The starting design is a 113-residue nanobody (VHH) that sits against a mostly helical surface of a ribbon-helix-helix domain-containing protein from a Rhodospirillaceae bacterium.

Target: MTTLVNRNVVVDGRRTSMRLEPEMWEALEEVCRREDITVSEFCSIVDGIRGDGGLTAATRVCLLLYFRDVAQEKPRRTPRSATKILPAPASEMV

Starting binder: DVQLVESGGGLVQPGGSLRLSCAASESIDGIRAMAWYRQGPGEQRELVAVIFAGGLTLYADSVKGRFTISRDNAKNMVYLLMSNLRPEDTAVYYCNRHPNGPWGQGTQVTVSS

Structure prediction before any mutation:
């Protein structure tokens, strides 16, 4: 029914909690694996830059931005459709 | 462990610019997030900017639009380009990959007329 999972994290030596969807926890763990940092370290980074927003909301945004940037570096998928091979129009000079 | 040495600080007038450099003792190619922090007189150390291995950059609200973090993995360098500097940007600036990692000496930036 609820899709949110509550977990305690330590930020700047203080225990706090976040409620995120299971998929968002998985994404957070993947970023942490890719960057070789702990969840607490990632959350401390997010907390340090979040300004007036809440930690949970800022974490979701940072996760989105992270994977959008990854997607822009690599194609999302290799095309599976056979490329139709047609002769170039005779009107092209190069 | 990677040793980090900050440089490029100095005295600058309000509205001026500086570029800080962070030299790493070993390759940062494939290394995880790198960040700039700062600590003003009597203040706690605060995060200023982060650059992730994939190139994503994040900034504290107080510096957005004025500061740019970048990295050059081939030279093992991380940079912070600071523009439109204000007196409240006066601080010792530190480069680090973790909020809990060992800290270097930092580089002093002073913005004063």
């Amino acid at each position: 029914m609820t899709t949110l999972v509550n977990r305690n994290v330590v930020v700047d030596g203080r225990r706090t909690s976040m409620r995120l969807e299971p998929e968002m926890w998985e994404a957070l763990e993947e970023v942490c694996r890719r960057e070789d940092i702990t969840v607490s370290e990632f959350c401390s980074i997010v907390d340090g830059i979040r300004g007036d927003g809440g930690l949970t909301a800022a974490t979701r945004v940072c996760l989105l931005l992270y994977f959008r940037d990854v997607a822009q570096e690599k194609p999302r998928r290799t095309p599976r459709s056979a490329t139709k091979i047609l002769p170039a129009p005779a009107s092209e000079m190069v | 462990d990677v040793q980090l040495v900050e440089s490029g600080g100095g005295l600058v007038q309000p509205g001026g610019s500086l570029r800080l450099s962070c030299a790493a003792s070993e390759s940062i190619d494939g290394i995880r997030a790198m960040a700039w922090y700062r600590q003003g007189p009597g203040e706690q150390r605060e995060l200023v900017a982060v650059i992730f291995a994939g190139g994503l950059t994040l900034y504290a609200d107080s510096v957005k639009g004025r500061f740019t973090i970048s990295r050059d993995n081939a030279k093992n360098m991380v940079y912070l380009l600071m523009s439109n500097l204000r007196p409240e940007d006066t601080a010792v600036y530190y480069c680090n990959r973790h909020p809990n990692g060992p800290w270097g000496q930092g580089t002093q930036v002073t913005v004063s007329s």

Every structure and outcome here comes from computation, and none has been measured in an assay. Numbering runs sequentially along each chain, without an antibody scheme.

Part of the site is hydrophobic. The binder's framework residue L47 lies across target I45, G48 and I49. In CDR2, V50 meets target I45, F52 rests against target E35, F42 and Y66, L56 covers target L65 and Y66, and L58 leans on target I49.

The rest is largely acidic. The backbones of binder A33 and A53 hydrogen-bond to target E35, and that of binder L56 to target D69. R32 in CDR1 forms a salt bridge with target D36, and H98 in CDR3 hydrogen-bonds to target E41. Each mutant is made from and compared with the incumbent, the best design so far.

The L58W mutant is predicted to lower affinity sharply. The original leucine touches target I49, whereas with tryptophan the binder cannot be placed reliably. The indole may be too bulky for this spot, though there are no trustworthy new contacts to check that against.

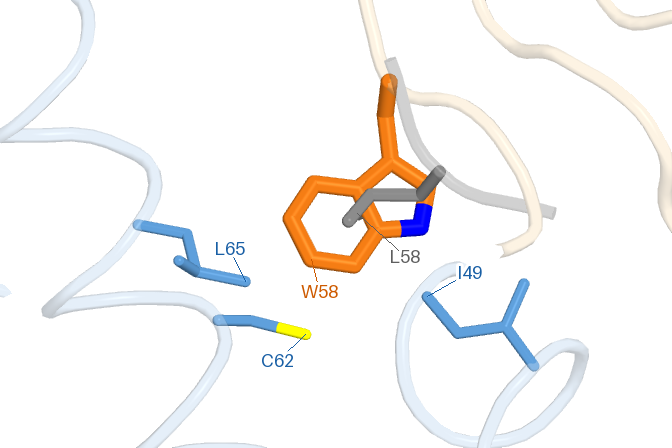
L58W, with the old side chain in gray, the new one in orange and target I49, C62 and L65 in blue. Here and below, any dashes link polar atoms that lie close in one sampled model; only those that persist from model to model count as bonds in the text.

The binder is next changed by F52I, and what follows is a large impairment in modelled binding. The phenylalanine ring lies against target E35, F42 and Y66, while the isoleucine version has no dependable pose. A shorter, beta-branched side chain is probably a poor substitute for a flat ring among aromatic neighbours.

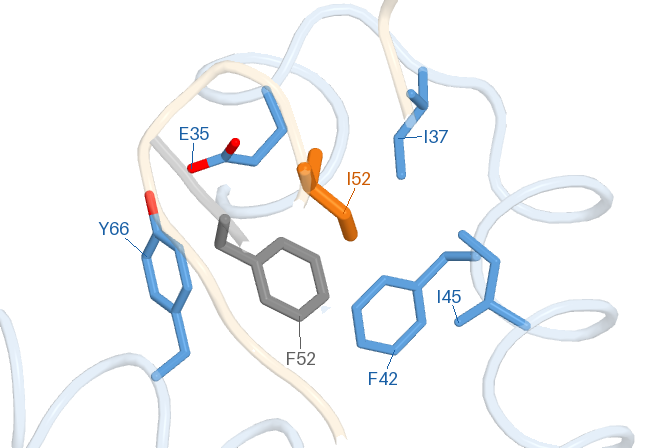
F52I among target E35, I37, F42, I45 and Y66.

For F52L, the computed verdict is an impaired binder. Leucine still reaches target E35 but loses F42 and Y66, and binder L56 comes away from target L65. New contacts from binder R32 to target I37 and binder H98 to target I45 do not compensate, which suggests that the aromatic packing matters.

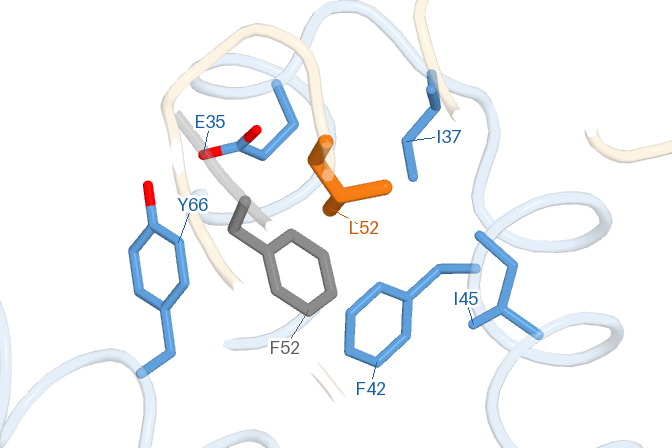
F52L with target E35, F42 and Y66 nearby.

After F52H, the binder is expected to bind far more loosely. No reliable complex emerges to show what replaces the phenylalanine contacts. Histidine is flat and aromatic but also smaller and more polar, so a ring alone appears insufficient beside target F42 and Y66.

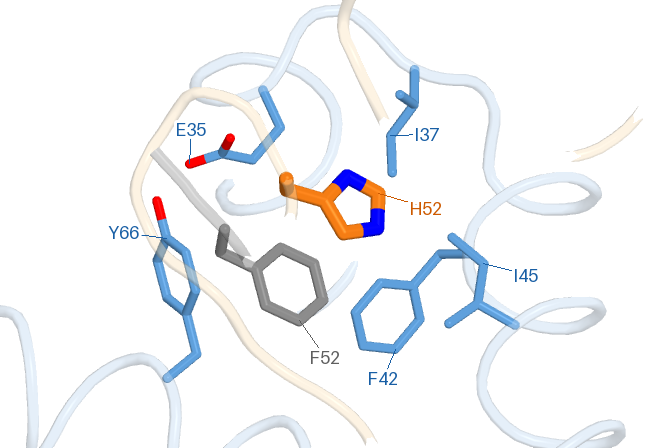
F52H beside target E35, F42, I45 and Y66.

Were the binder to take on F52L/G54D, the predicted result would be weaker binding. Leucine holds target E35 and Y66 but misses F42. Binder G54 only grazes the target, and the aspartate replacing it meets target Y66 while bringing negative charge near target E35 and D69. Binder R32 also loses its salt bridge. Repulsion is plausible, but F52L is harmful alone, so the aspartate's share is unclear.

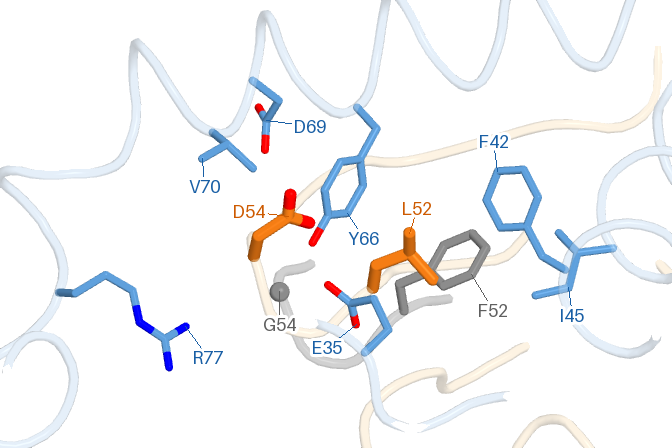
F52L/G54D with target E35, F42, Y66 and D69.

The A53E mutant is predicted to roughly preserve affinity. The hydrogen bond to target E35 comes from the backbone and survives the swap. The new carboxylate sits near the like charge of that same glutamate, while binder P99 gains contact with target I45, so small effects may be cancelling. The starting design remains the incumbent.

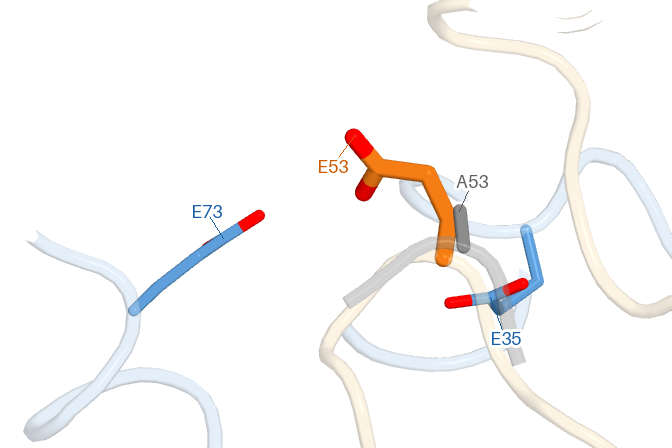
A53E near target E35 and E73.

The swap P99R changes CDR3, and modelled binding is enhanced. Proline only brushes target E41 and S44, whereas arginine forms a salt bridge with D12 in a target loop. Meanwhile binder R32 trades its salt bridge with target D36 for a hydrogen bond to the backbone of target R34. The gain probably comes from a long, positive side chain reaching a previously unused acid. This mutant becomes the incumbent.

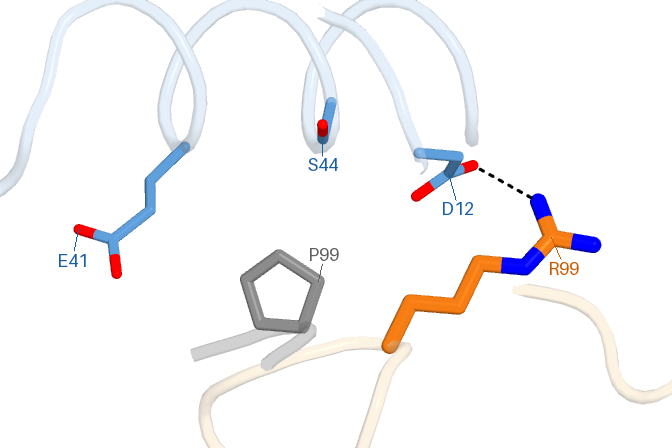
P99R with target D12, E41 and S44.

For F52Y on this background, the computed verdict is a severely impaired binder. The incumbent's phenylalanine contacts target E35, F42, I45 and Y66, but the tyrosine mutant yields no convincing placement. Its only addition is a hydroxyl, which may be hard to accommodate in the interface as it is arranged here.

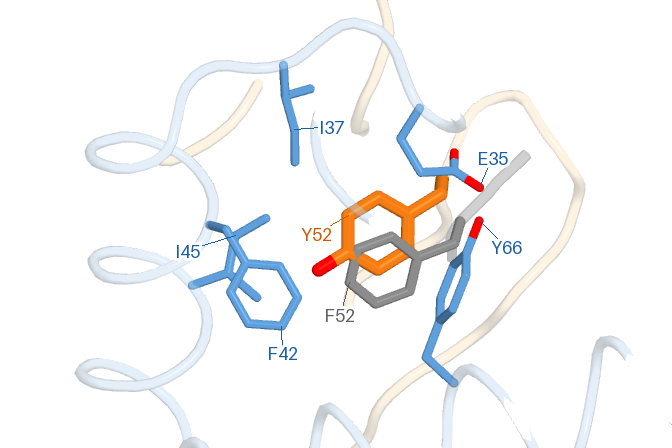
F52Y among target E35, I37, F42, I45 and Y66.

After R32H, the binder is expected to bind much as before. Arginine lies against target E35 and D36 and hydrogen-bonds to the backbone of target R34, while histidine keeps only the contact with D36. Those extra arginine interactions seem to count for little, and the incumbent stays.

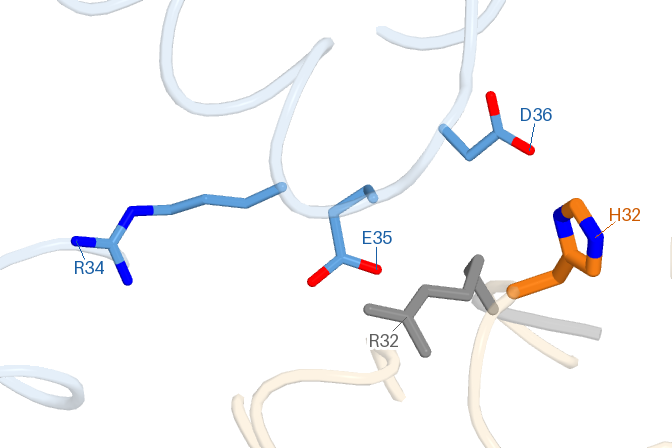
R32H beside target R34, E35 and D36.

Were the binder to take on V50I, predicted binding would hardly change. Either side chain rests on target I45. Hydrogen bonds appear from binder G54, L56 and R99 to target E35, D69 and S44 respectively, while binder H98 loses its bond to target E41. The extra carbon apparently fits without net benefit, and valine is retained.

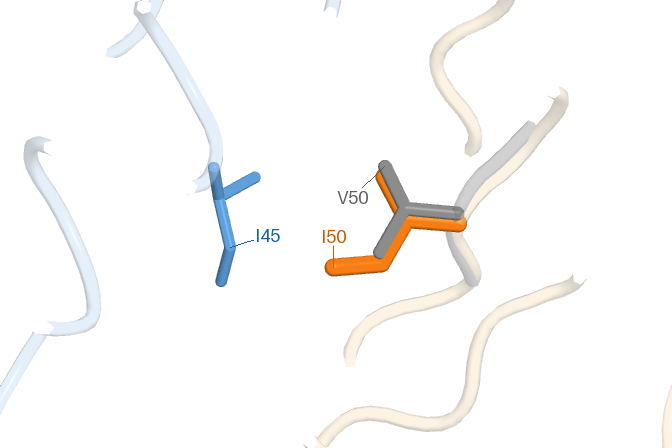
V50I against target I45.

The A53S mutant is predicted to enhance affinity. Serine keeps the backbone hydrogen bond to target E35 and adds one from its side chain. A small hydroxyl donor suits a carboxylate that is already held close, which may be why serine helps where glutamate did not. A53S joins P99R in the incumbent.

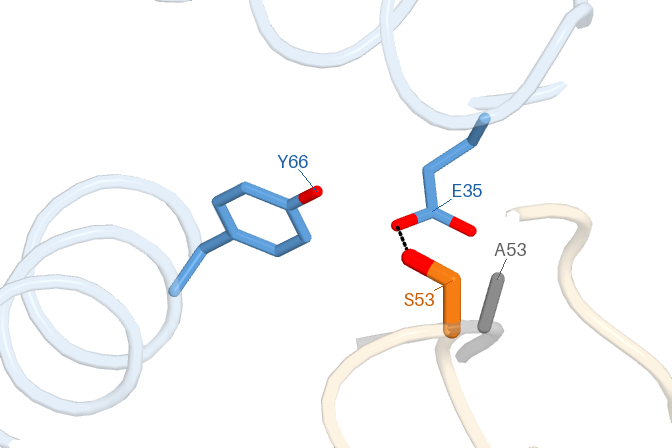
A53S with target E35 and Y66.

CDR1 is then changed by R32K/A33L, and modelled binding improves. In this incumbent, R32 touches target E35 and forms a salt bridge with target D36, while lysine keeps only the E35 contact. Leucine preserves alanine's backbone hydrogen bond and adds packing against target E35, I37 and I45. Binder R97 also gains hydrogen bonds to the backbones of target E35 and D36. Better hydrophobic filling is an attractive explanation, but neither swap is tested alone, so the credit belongs to the pair. Both are carried forward.

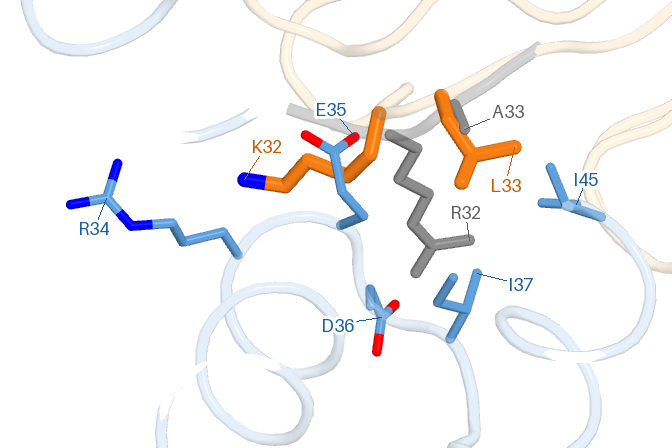
R32K/A33L with target R34, E35, D36, I37 and I45.

For F52Y/L58Q, the computed verdict is a roughly equivalent binder. Tyrosine meets target E35, F42 and Y66 just as phenylalanine does, and glutamine takes over leucine's contact with target I49. The preserved packing fits the outcome, although it is surprising after the earlier tyrosine result. The pair is not adopted.

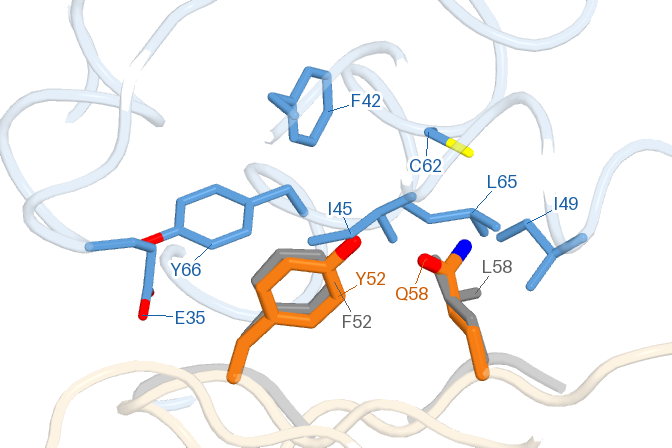
F52Y/L58Q with target E35, F42, I49 and Y66.

After F52Y alone on the same incumbent, the binder is expected to bind far more loosely. The ring keeps target E35 and Y66 but loses F42, and binder R97 lets go of the backbones of target E35 and D36. Tyrosine's acceptability thus seems to depend on glutamine at binder position 58, though the contacts do not show how the two are coupled.

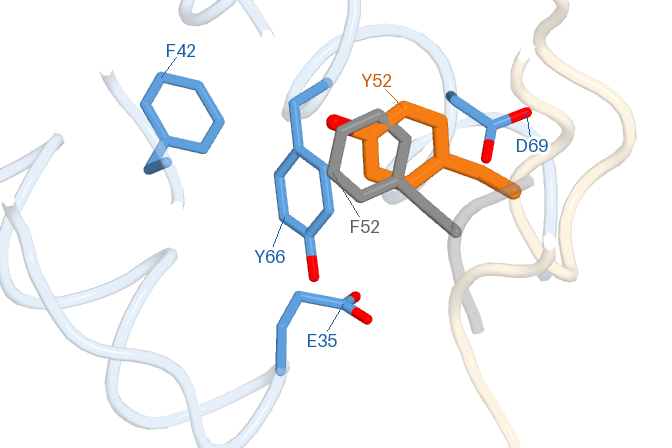
F52Y beside target E35, F42, Y66 and D69.

Were the binder to take on L58Q alone, there would be essentially no change in predicted binding. Glutamine still touches target I49, although binder R97 loses its bond to the backbone of target D36. Position 58 evidently need not be strictly hydrophobic, perhaps because glutamine's methylenes supply enough packing. Leucine stays.

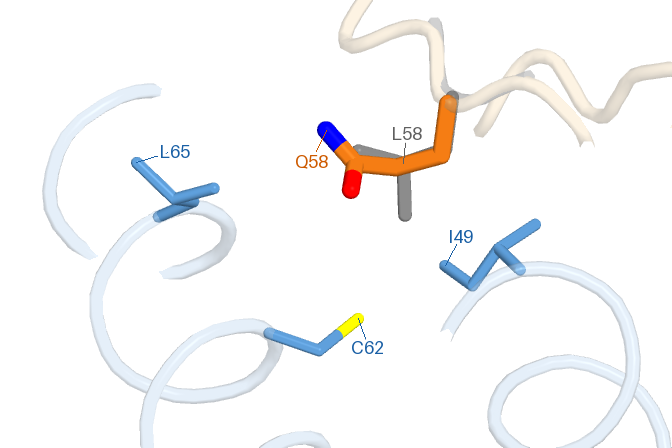
L58Q near target I49, C62 and L65.

The L58N mutant is predicted to lower affinity. Asparagine also contacts target I49, but the binder shifts its position, and binder F52 picks up target C62. Being a methylene shorter than glutamine, asparagine may keep its contact only at the cost of a poorer overall fit.

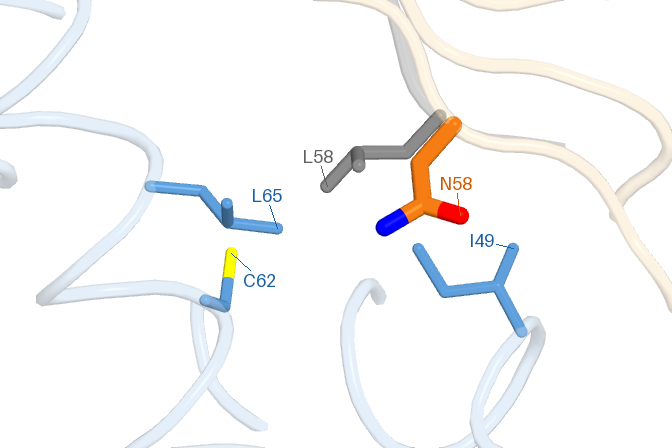
L58N near target I49, C62 and L65.

The best design overall is R32K/A33L/A53S/P99R, which has a confidently modelled interface and is predicted to bind far better than the start.

Final binder: DVQLVESGGGLVQPGGSLRLSCAASESIDGIKLMAWYRQGPGEQRELVAVIFSGGLTLYADSVKGRFTISRDNAKNMVYLLMSNLRPEDTAVYYCNRHRNGPWGQGTQVTVSS

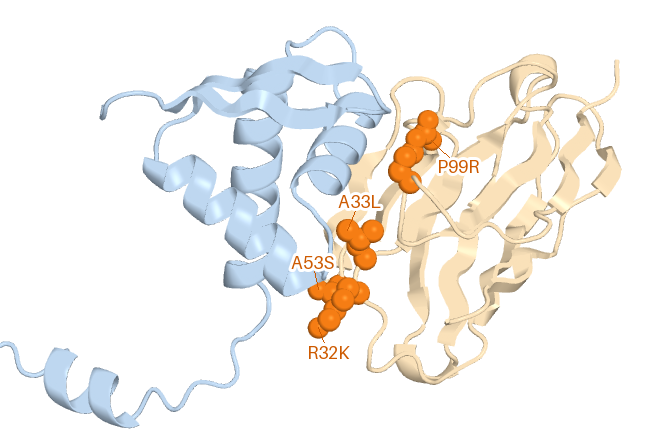
The whole final complex, with the target in pale blue, the binder in pale orange and the side chains that differ from the start as orange spheres.

For this target, the predictions favor a close-fitting hydrophobic centre with donors and positive charge facing the surrounding acids. Binder position 52 is best left as phenylalanine, against target F42 and Y66. Binder L47, V50 and L56 cover the neighbouring surface, with isoleucine equally acceptable at 50, while 47 and 56 are untested. Position 58 takes leucine or glutamine against target I49.

Around that centre, the predictions favor serine at binder 53 for target E35 and arginine at binder 99 for target D12. They also favor binder K32 and L33 as a pair, with the leucine reaching target I37 and I45. Binder R97 and H98 add hydrogen bonds to the target backbone and target E41 respectively.

The swaps they disfavor are isoleucine, leucine or histidine at 52, tyrosine there without L58Q, and tryptophan or asparagine at 58. Adding acid near target E35 shows no predicted benefit either: A53E is neutral, and G54D does not rescue F52L.